# Changing a minibinder against a Bacillota N-acetyltransferase

Target, an N-acetyltransferase from Bacillota (possibly one domain of it): MLSAFIFPSSQQGHGIGTWVTEITRDFAFEELKLHRLELNVYSFNPRAEKVYLKAGFKREGIRRDAIMDENNYADDILMAILESDWRKMK

Starting binder: DLTLREIIAILAAELRRRGSESEDEEEAISKAKLSKSFRKRLRKYQKEYGGMSFEEAARAFLA

Folding the sequences together gives this model.
């Protein structure tokens, strides 16, 4: 698998994950008119969770030790954002 | 209810509706069946991340 992307340097300290998440969130609510958008993130990936929190997602639940990464267990964290949450953001 | 990954796939598919990955990203945005206001926002994103398509960025983030 050839797949180490080298991300372009962010001009304001924003990573590519932030931009993907925010544009996708906006698409879901503006174009698709969804009420709720959800995701799962594993606890060994705290950087992704920070991206999602910044985009307005909130934790809703945790499945403890639901996934194994090599020799370590991790939690499966459910997060979601509602249309009403999104509308309150500037 | 849909997941973030599913919405990413829908948006990426919408941007590729004409079946050409070699098209300029701005051209793909112009041809997409999206509202005018959302197309403007998507162009702002593209401009700020110069040269990387939405699909490339999503693939890198989700890998």
């Amino acid at each position: 698998m050839l797949s180490a992307f080298i991300f372009p340097s962010s001009q304001q300290g924003h990573g590519i994950g932030t931009w993907v998440t925010e544009i996708t969130r906006d698409f879901a609510f503006e174009e698709l008119k969804l009420h709720r958008l959800e995701l799962n993130v594993y606890s060994f990936n705290p950087r992704a969770e920070k991206v999602y929190l910044k985009a307005g997602f909130k934790r809703e639940g945790i499945r403890r030790d639901a996934i194994m990464d090599e020799n370590n267990y991790a939690d499966d964290i459910l997060m979601a954002i509602l249309e009403s949450d999104w509308r309150k953001m500037k | 209810d849909l997941t973030l990954r599913e919405i990413i796939a829908i948006l990426a598919a919408e941007l590729r509706r004409r079946g050409s990955e070699s098209e300029d990203e701005e051209e793909a945005i112009s041809k997409a069946k999206l509202s005018k206001s959302f197309r403007k926002r998507l162009r702002k994103y593209q401009k700020e991340y110069g040269g990387m398509s939405f699909e490339e960025a999503a693939r890198a983030f989700l890998a």

All structures and binding effects described here are computed predictions, not measurements.

## 1. D1S/R41K

How does D1S/R41K compare with the starting binder?

Result: Computed binding goes up, and this mutant becomes the running best. Binder S1 still touches target R36 and adds a hydrogen bond to target E38. In helix 3, K41 keeps arginine's salt bridges to target D26 and E30 and also packs against D26. Either change could be responsible.

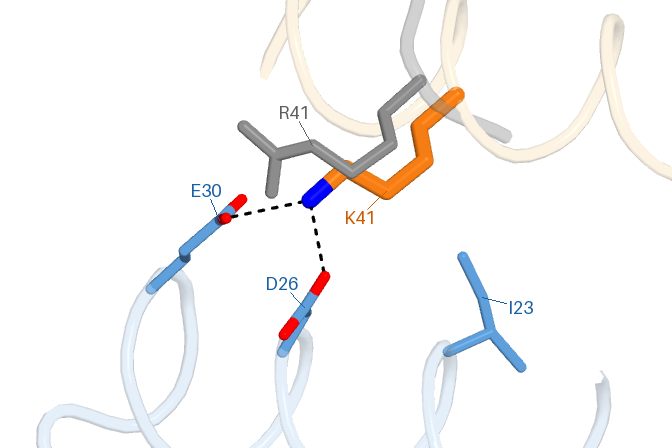
R41K beside target I23, D26 and E30, with the old side chain gray, the new one orange and target residues blue. Dashes in these pictures mark polar contacts in a single prediction; the text counts only contacts that most of the models share.

## 2. A58L/F61T

What does A58L/F61T do in helix 4?

Result: Predicted binding is reduced. Binder F61 covers target G17, V20 and Y52, whereas threonine reaches only V20. Position 58 merely grazes that valine either way, and binder I8 loses contact with it. Lost nonpolar coverage is a plausible cause.

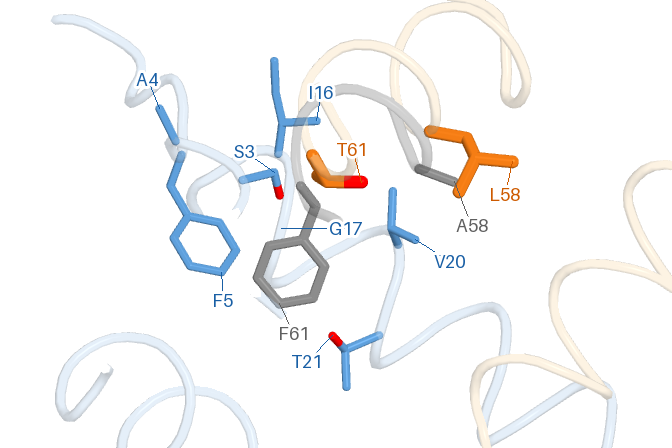
F61T and A58L near target G17 and V20.

## 3. L2F/L11A

How does L2F/L11A fare?

Result: Computed binding goes down. Binder F2 keeps leucine's contact with target L34 and its backbone hydrogen bond to target E38. The smaller A11 still touches target F27, but binder I7 and I10 no longer do. Looser helix 1 packing may outweigh new contacts, including a salt bridge from binder R18 to target E31.

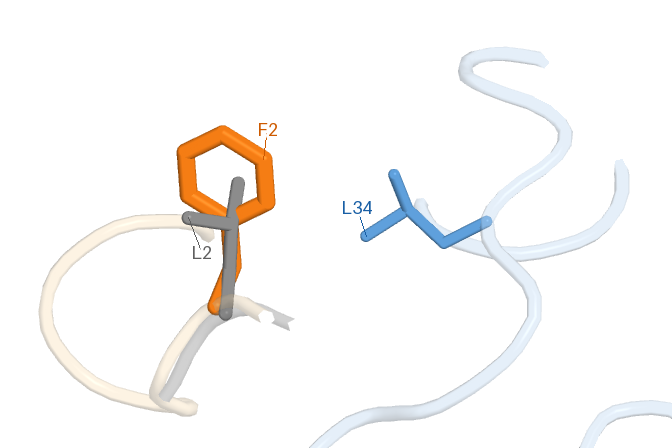
L2F beside target L34.

## 4. L2A/F61Y

What follows from L2A/F61Y?

Result: Predicted binding is essentially unchanged, so the running best stays. Binder A2 loses target L34 but keeps the backbone bond to target E38. Binder Y61 preserves the ring's packing, reaches target I16 and hydrogen-bonds to target Y52. Gain and loss may cancel, or both may be small.

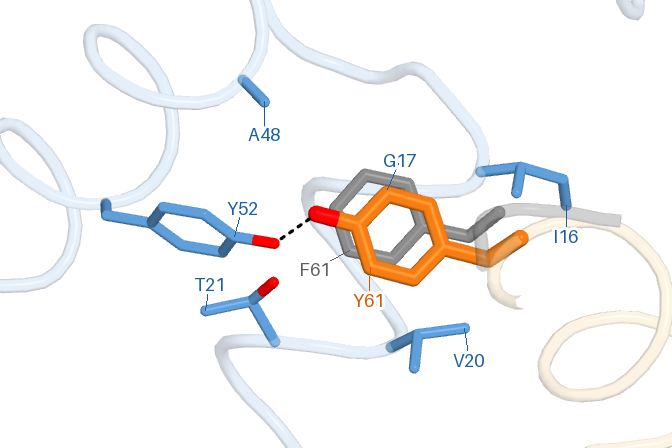
F61Y among target I16, G17, V20 and Y52.

## 5. F38E/A60Q

What is the effect of F38E/A60Q?

Result: Computed binding goes down sharply. In helix 3, F38 lies against target I23, D26, F27 and E31. Glutamate retains only F27 and brings negative charge near target E30 and E31, probably causing repulsion. Binder position 60 also loses its contact with target F7, which may contribute.

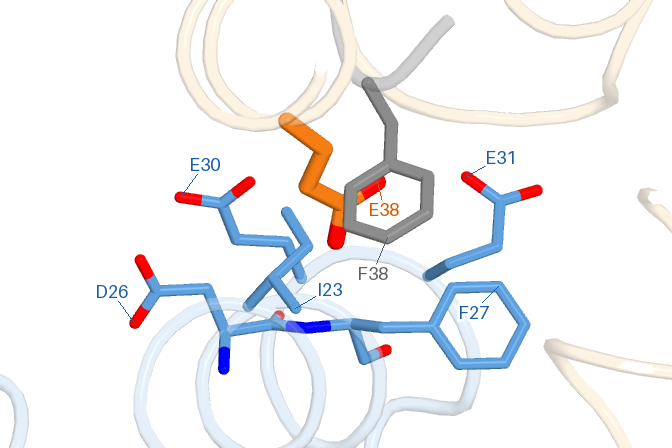
F38E near target F27, E30 and E31.

## 6. S1D/I7A

Where does S1D/I7A leave the design?

Result: Predicted binding is about the same, and neither change is kept. Binder D1 trades the hydrogen bond with target E38, now a nearby like charge, for a salt bridge to target R36. Binder I7 packs against target T24, F27, A28, L32, L34 and L37, a patch alanine only skims. The contacts do not explain why this costs so little.

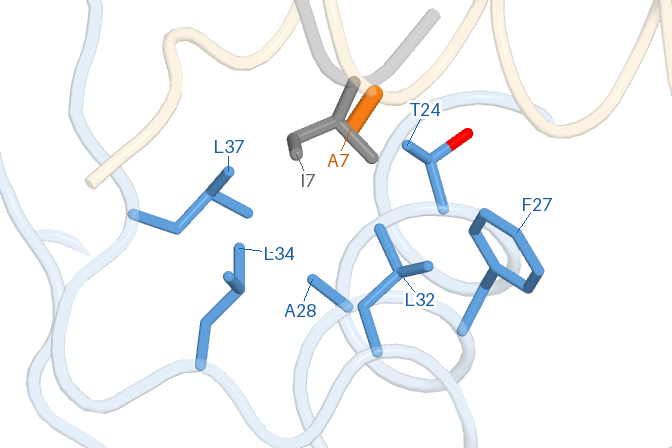
I7A facing target T24, F27, A28, L32, L34 and L37.

## 7. F38V/Y49Q

What happens with F38V/Y49Q in helix 3?

Result: Computed binding holds level, leaving the running best in place. Binder V38 still meets target D26 and F27, suggesting that a smaller nonpolar group can serve. Binder Q49 gives up tyrosine's packing on target G15 and W19, and hydrogen-bonds to the target backbone at H14 instead of G15.

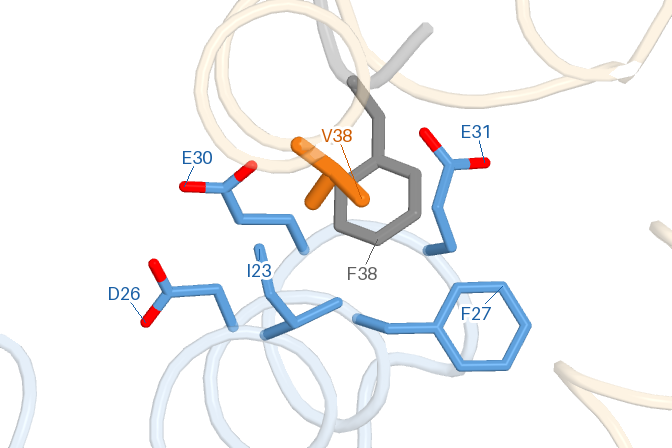
F38V near target I23, D26 and F27.

## 8. K36D/Q46V

What happens with K36D/Q46V in the same helix?

Result: Predicted binding is improved, making this mutant the running best. Binder position 36 has no stable target contact before or after, and V46 only brushes target W19, where glutamine had no lasting contact. These contacts do not account for the gain.

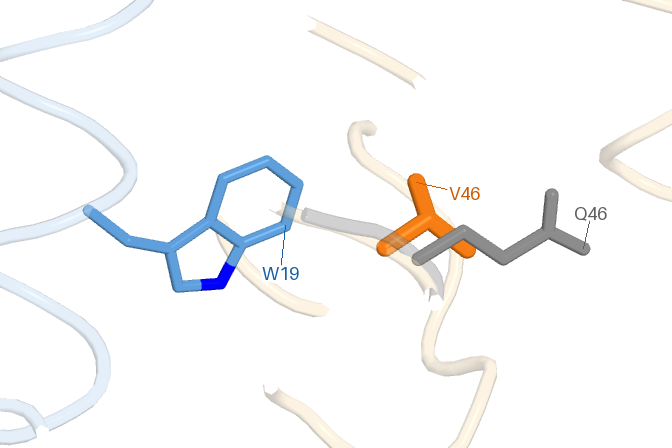
Q46V beside target W19.

## 9. F38M/Y45R

How does F38M/Y45R compare with the running best?

Result: Predicted binding is roughly unchanged, and the pair is set aside. Nonpolar M38 keeps phenylalanine's contacts except target I23. Binder R45, like tyrosine, lies along target W19 and I23, while a salt bridge replaces the hydrogen bond to target E22. Both seem to be adequate substitutes.

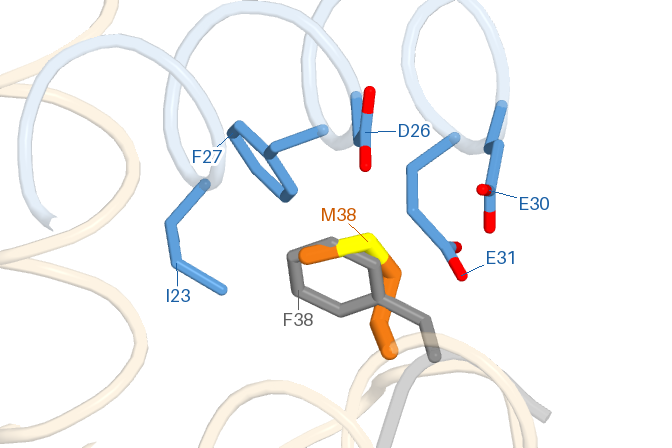
F38M near target I23, D26, F27 and E31.

## 10. S35Q/F54M

What does S35Q/F54M do?

Result: Computed binding goes down steeply, and no reliable complex emerges. In the running best, loop residue S35 hydrogen-bonds to target E31, and F54 in helix 4 rests on target W19, V20 and I23. A longer polar side chain or the loss of a rigid ring could disturb these fits.

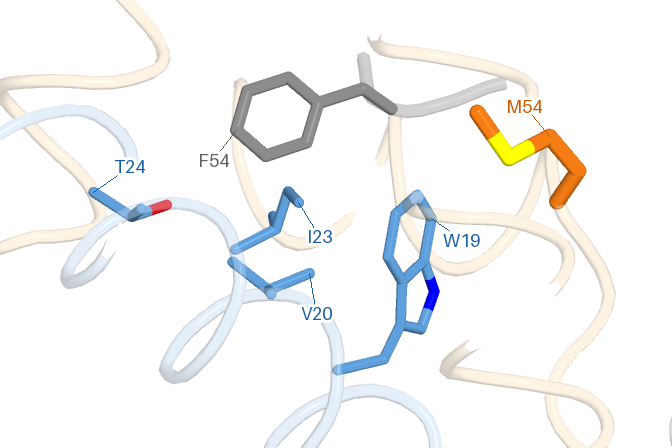
F54M laid onto the earlier design's pose, near target W19, V20 and I23.

## 11. T3I/F38Y

How does T3I/F38Y fare?

Result: Predicted binding is greatly reduced. Binder position 3 hardly meets target L37 and E38 either way. Binder Y38 hydrogen-bonds to the backbone of target I23 instead of packing against that residue, and binder F54 loses target W19. Accommodating the hydroxyl may disturb nearby packing, though T3I could share the blame.

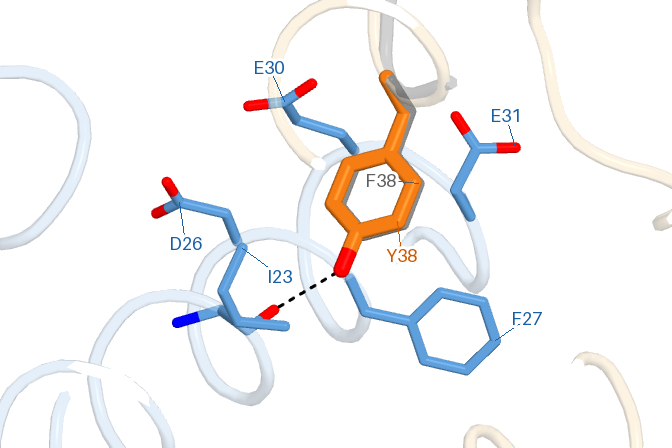
F38Y near target I23, D26, F27 and E31.

## 12. S1D/A57L

What follows from S1D/A57L?

Result: Computed binding goes far down, and the binder cannot be placed with confidence. In helix 4, A57 sits against target W19, where leucine may be too bulky. Since S1D is tolerated in mutant 6, albeit alongside I7A, A57L is the likelier cause.

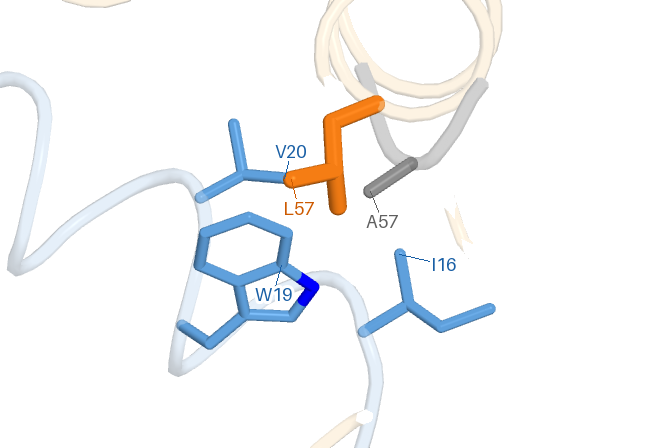
A57L laid onto the earlier design's pose, near target I16, W19 and V20.

## 13. T3Y/S35Y

What is the effect of T3Y/S35Y in the binder's loops?

Result: Predicted binding is strongly reduced, with no dependable structure to inspect. Binder T3 only skirts target L37 and E38, while S35 hydrogen-bonds to target E31. Together with mutant 10, this suggests that position 35 needs a small side chain, although neither mutant isolates it.

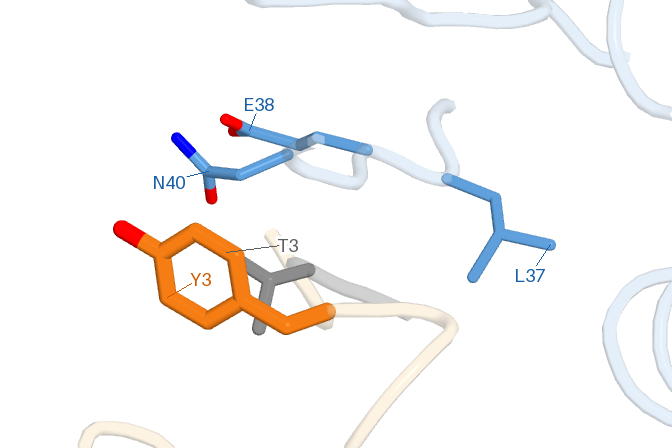
T3Y near target L37, E38 and N40.

## 14. Y49L/F54P

Where does Y49L/F54P leave the design?

Result: Computed binding goes down heavily, and the binder's placement is uncertain. Leucine cannot make the side-chain hydrogen bond from binder Y49 to target G15. Proline removes the ring that covers target W19, V20 and I23, and may also distort helix 4.

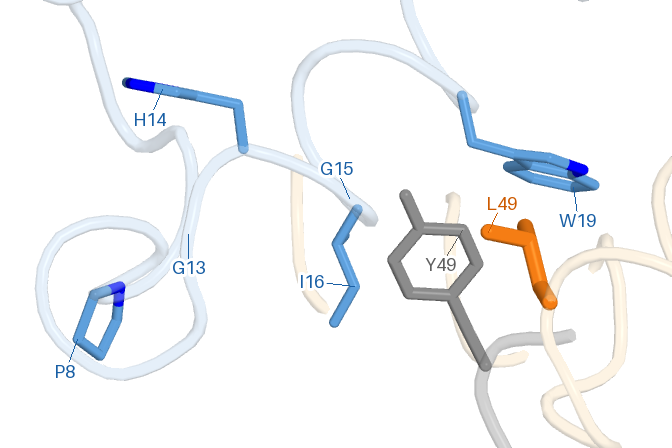
Y49L near target H14, G15 and W19.

## 15. I7A/Y49H

What does I7A/Y49H do?

Result: Predicted binding is practically unchanged, and the running best stands. Binder A7 again sheds most of isoleucine's packing, while binder L34 gains contact with target E31. Binder H49 stays against target W19 and hydrogen-bonds to the backbone of target H14, so a polar ring apparently covers much of tyrosine's role.

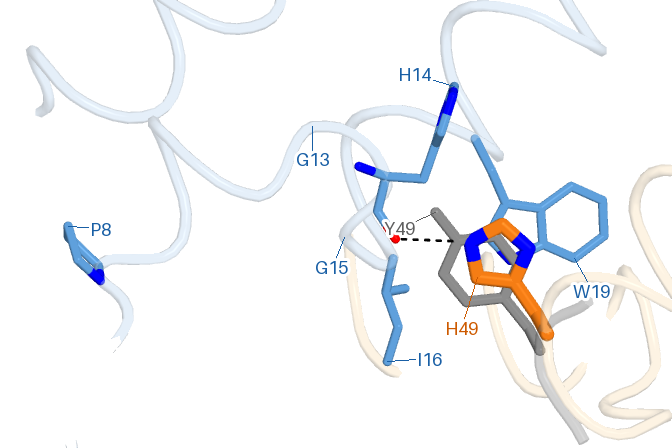
Y49H near target H14, G15 and W19.

## 16. L34F/K41R

How does L34F/K41R fare?

Result: Computed binding goes down. Binder position 34 touches target F27 with either side chain. Binder R41 keeps the salt bridges to target D26 and E30, but loses target I23 and approaches the positive target K90. As in mutant 1, lysine looks preferable, though a second change clouds each comparison.

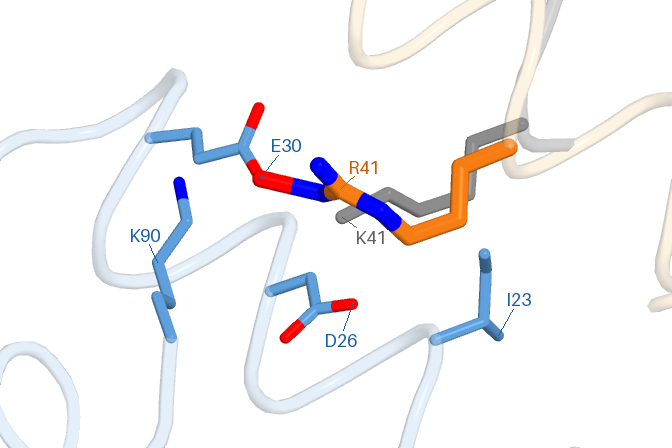
K41R near target I23, D26, E30 and K90.

## 17. Y45E/F54L

What happens with Y45E/F54L?

Result: Predicted binding is severely reduced, and the modelled complex is unreliable. Binder Y45 packs against target W19 and I23 and hydrogen-bonds to target E22, which would probably repel glutamate. Leucine may also fill the space of binder F54 poorly.

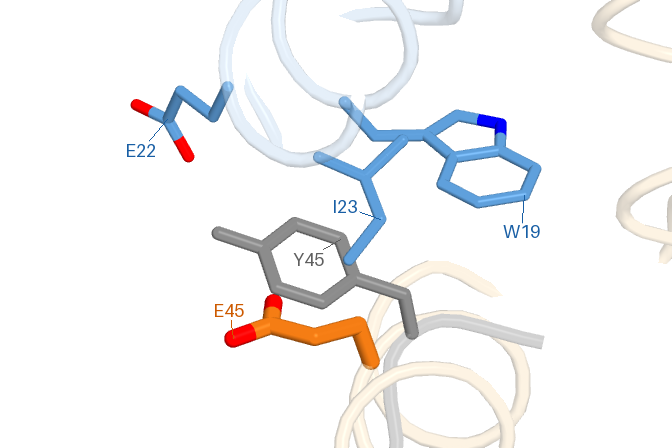
Y45E laid onto the earlier design's pose, near target W19, E22 and I23.

## What the target wants from a binder

The overall best is mutant 8, carrying D1S/K36D/R41K/Q46V. Its predicted binding is greatly improved over the start, and its interface is modelled with confidence.

Final binder: SLTLREIIAILAAELRRRGSESEDEEEAISKAKLSDSFRKKLRKYVKEYGGMSFEEAARAFLA

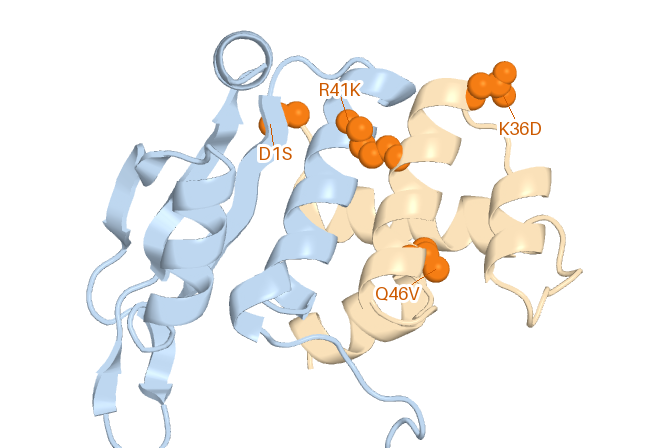
The final complex, with the target pale blue, the binder pale orange and side chains that differ from the start as orange spheres.

The predictions favor nonpolar coverage of the target helix bearing W19, V20, I23 and F27. Because changes come in pairs, individual preferences are inferences: phenylalanine at binder position 54, an aromatic ring at 61, leucine at 11, a small residue at 57, and phenylalanine, methionine or valine at 38. Binder I7 can shrink despite its broad contacts.

Around this core, the models favor binder S35 against target E31, binder K41 between target D26 and E30, tyrosine or arginine at 45 beside target E22, and a hydrogen-bond donor at 49. The backbones of binder L2 and L4 pair with target E38.

The predictions argue against acidic residues at binder positions 38 and 45, tyrosine at 38, extra bulk at 35 or 57, and replacing F54.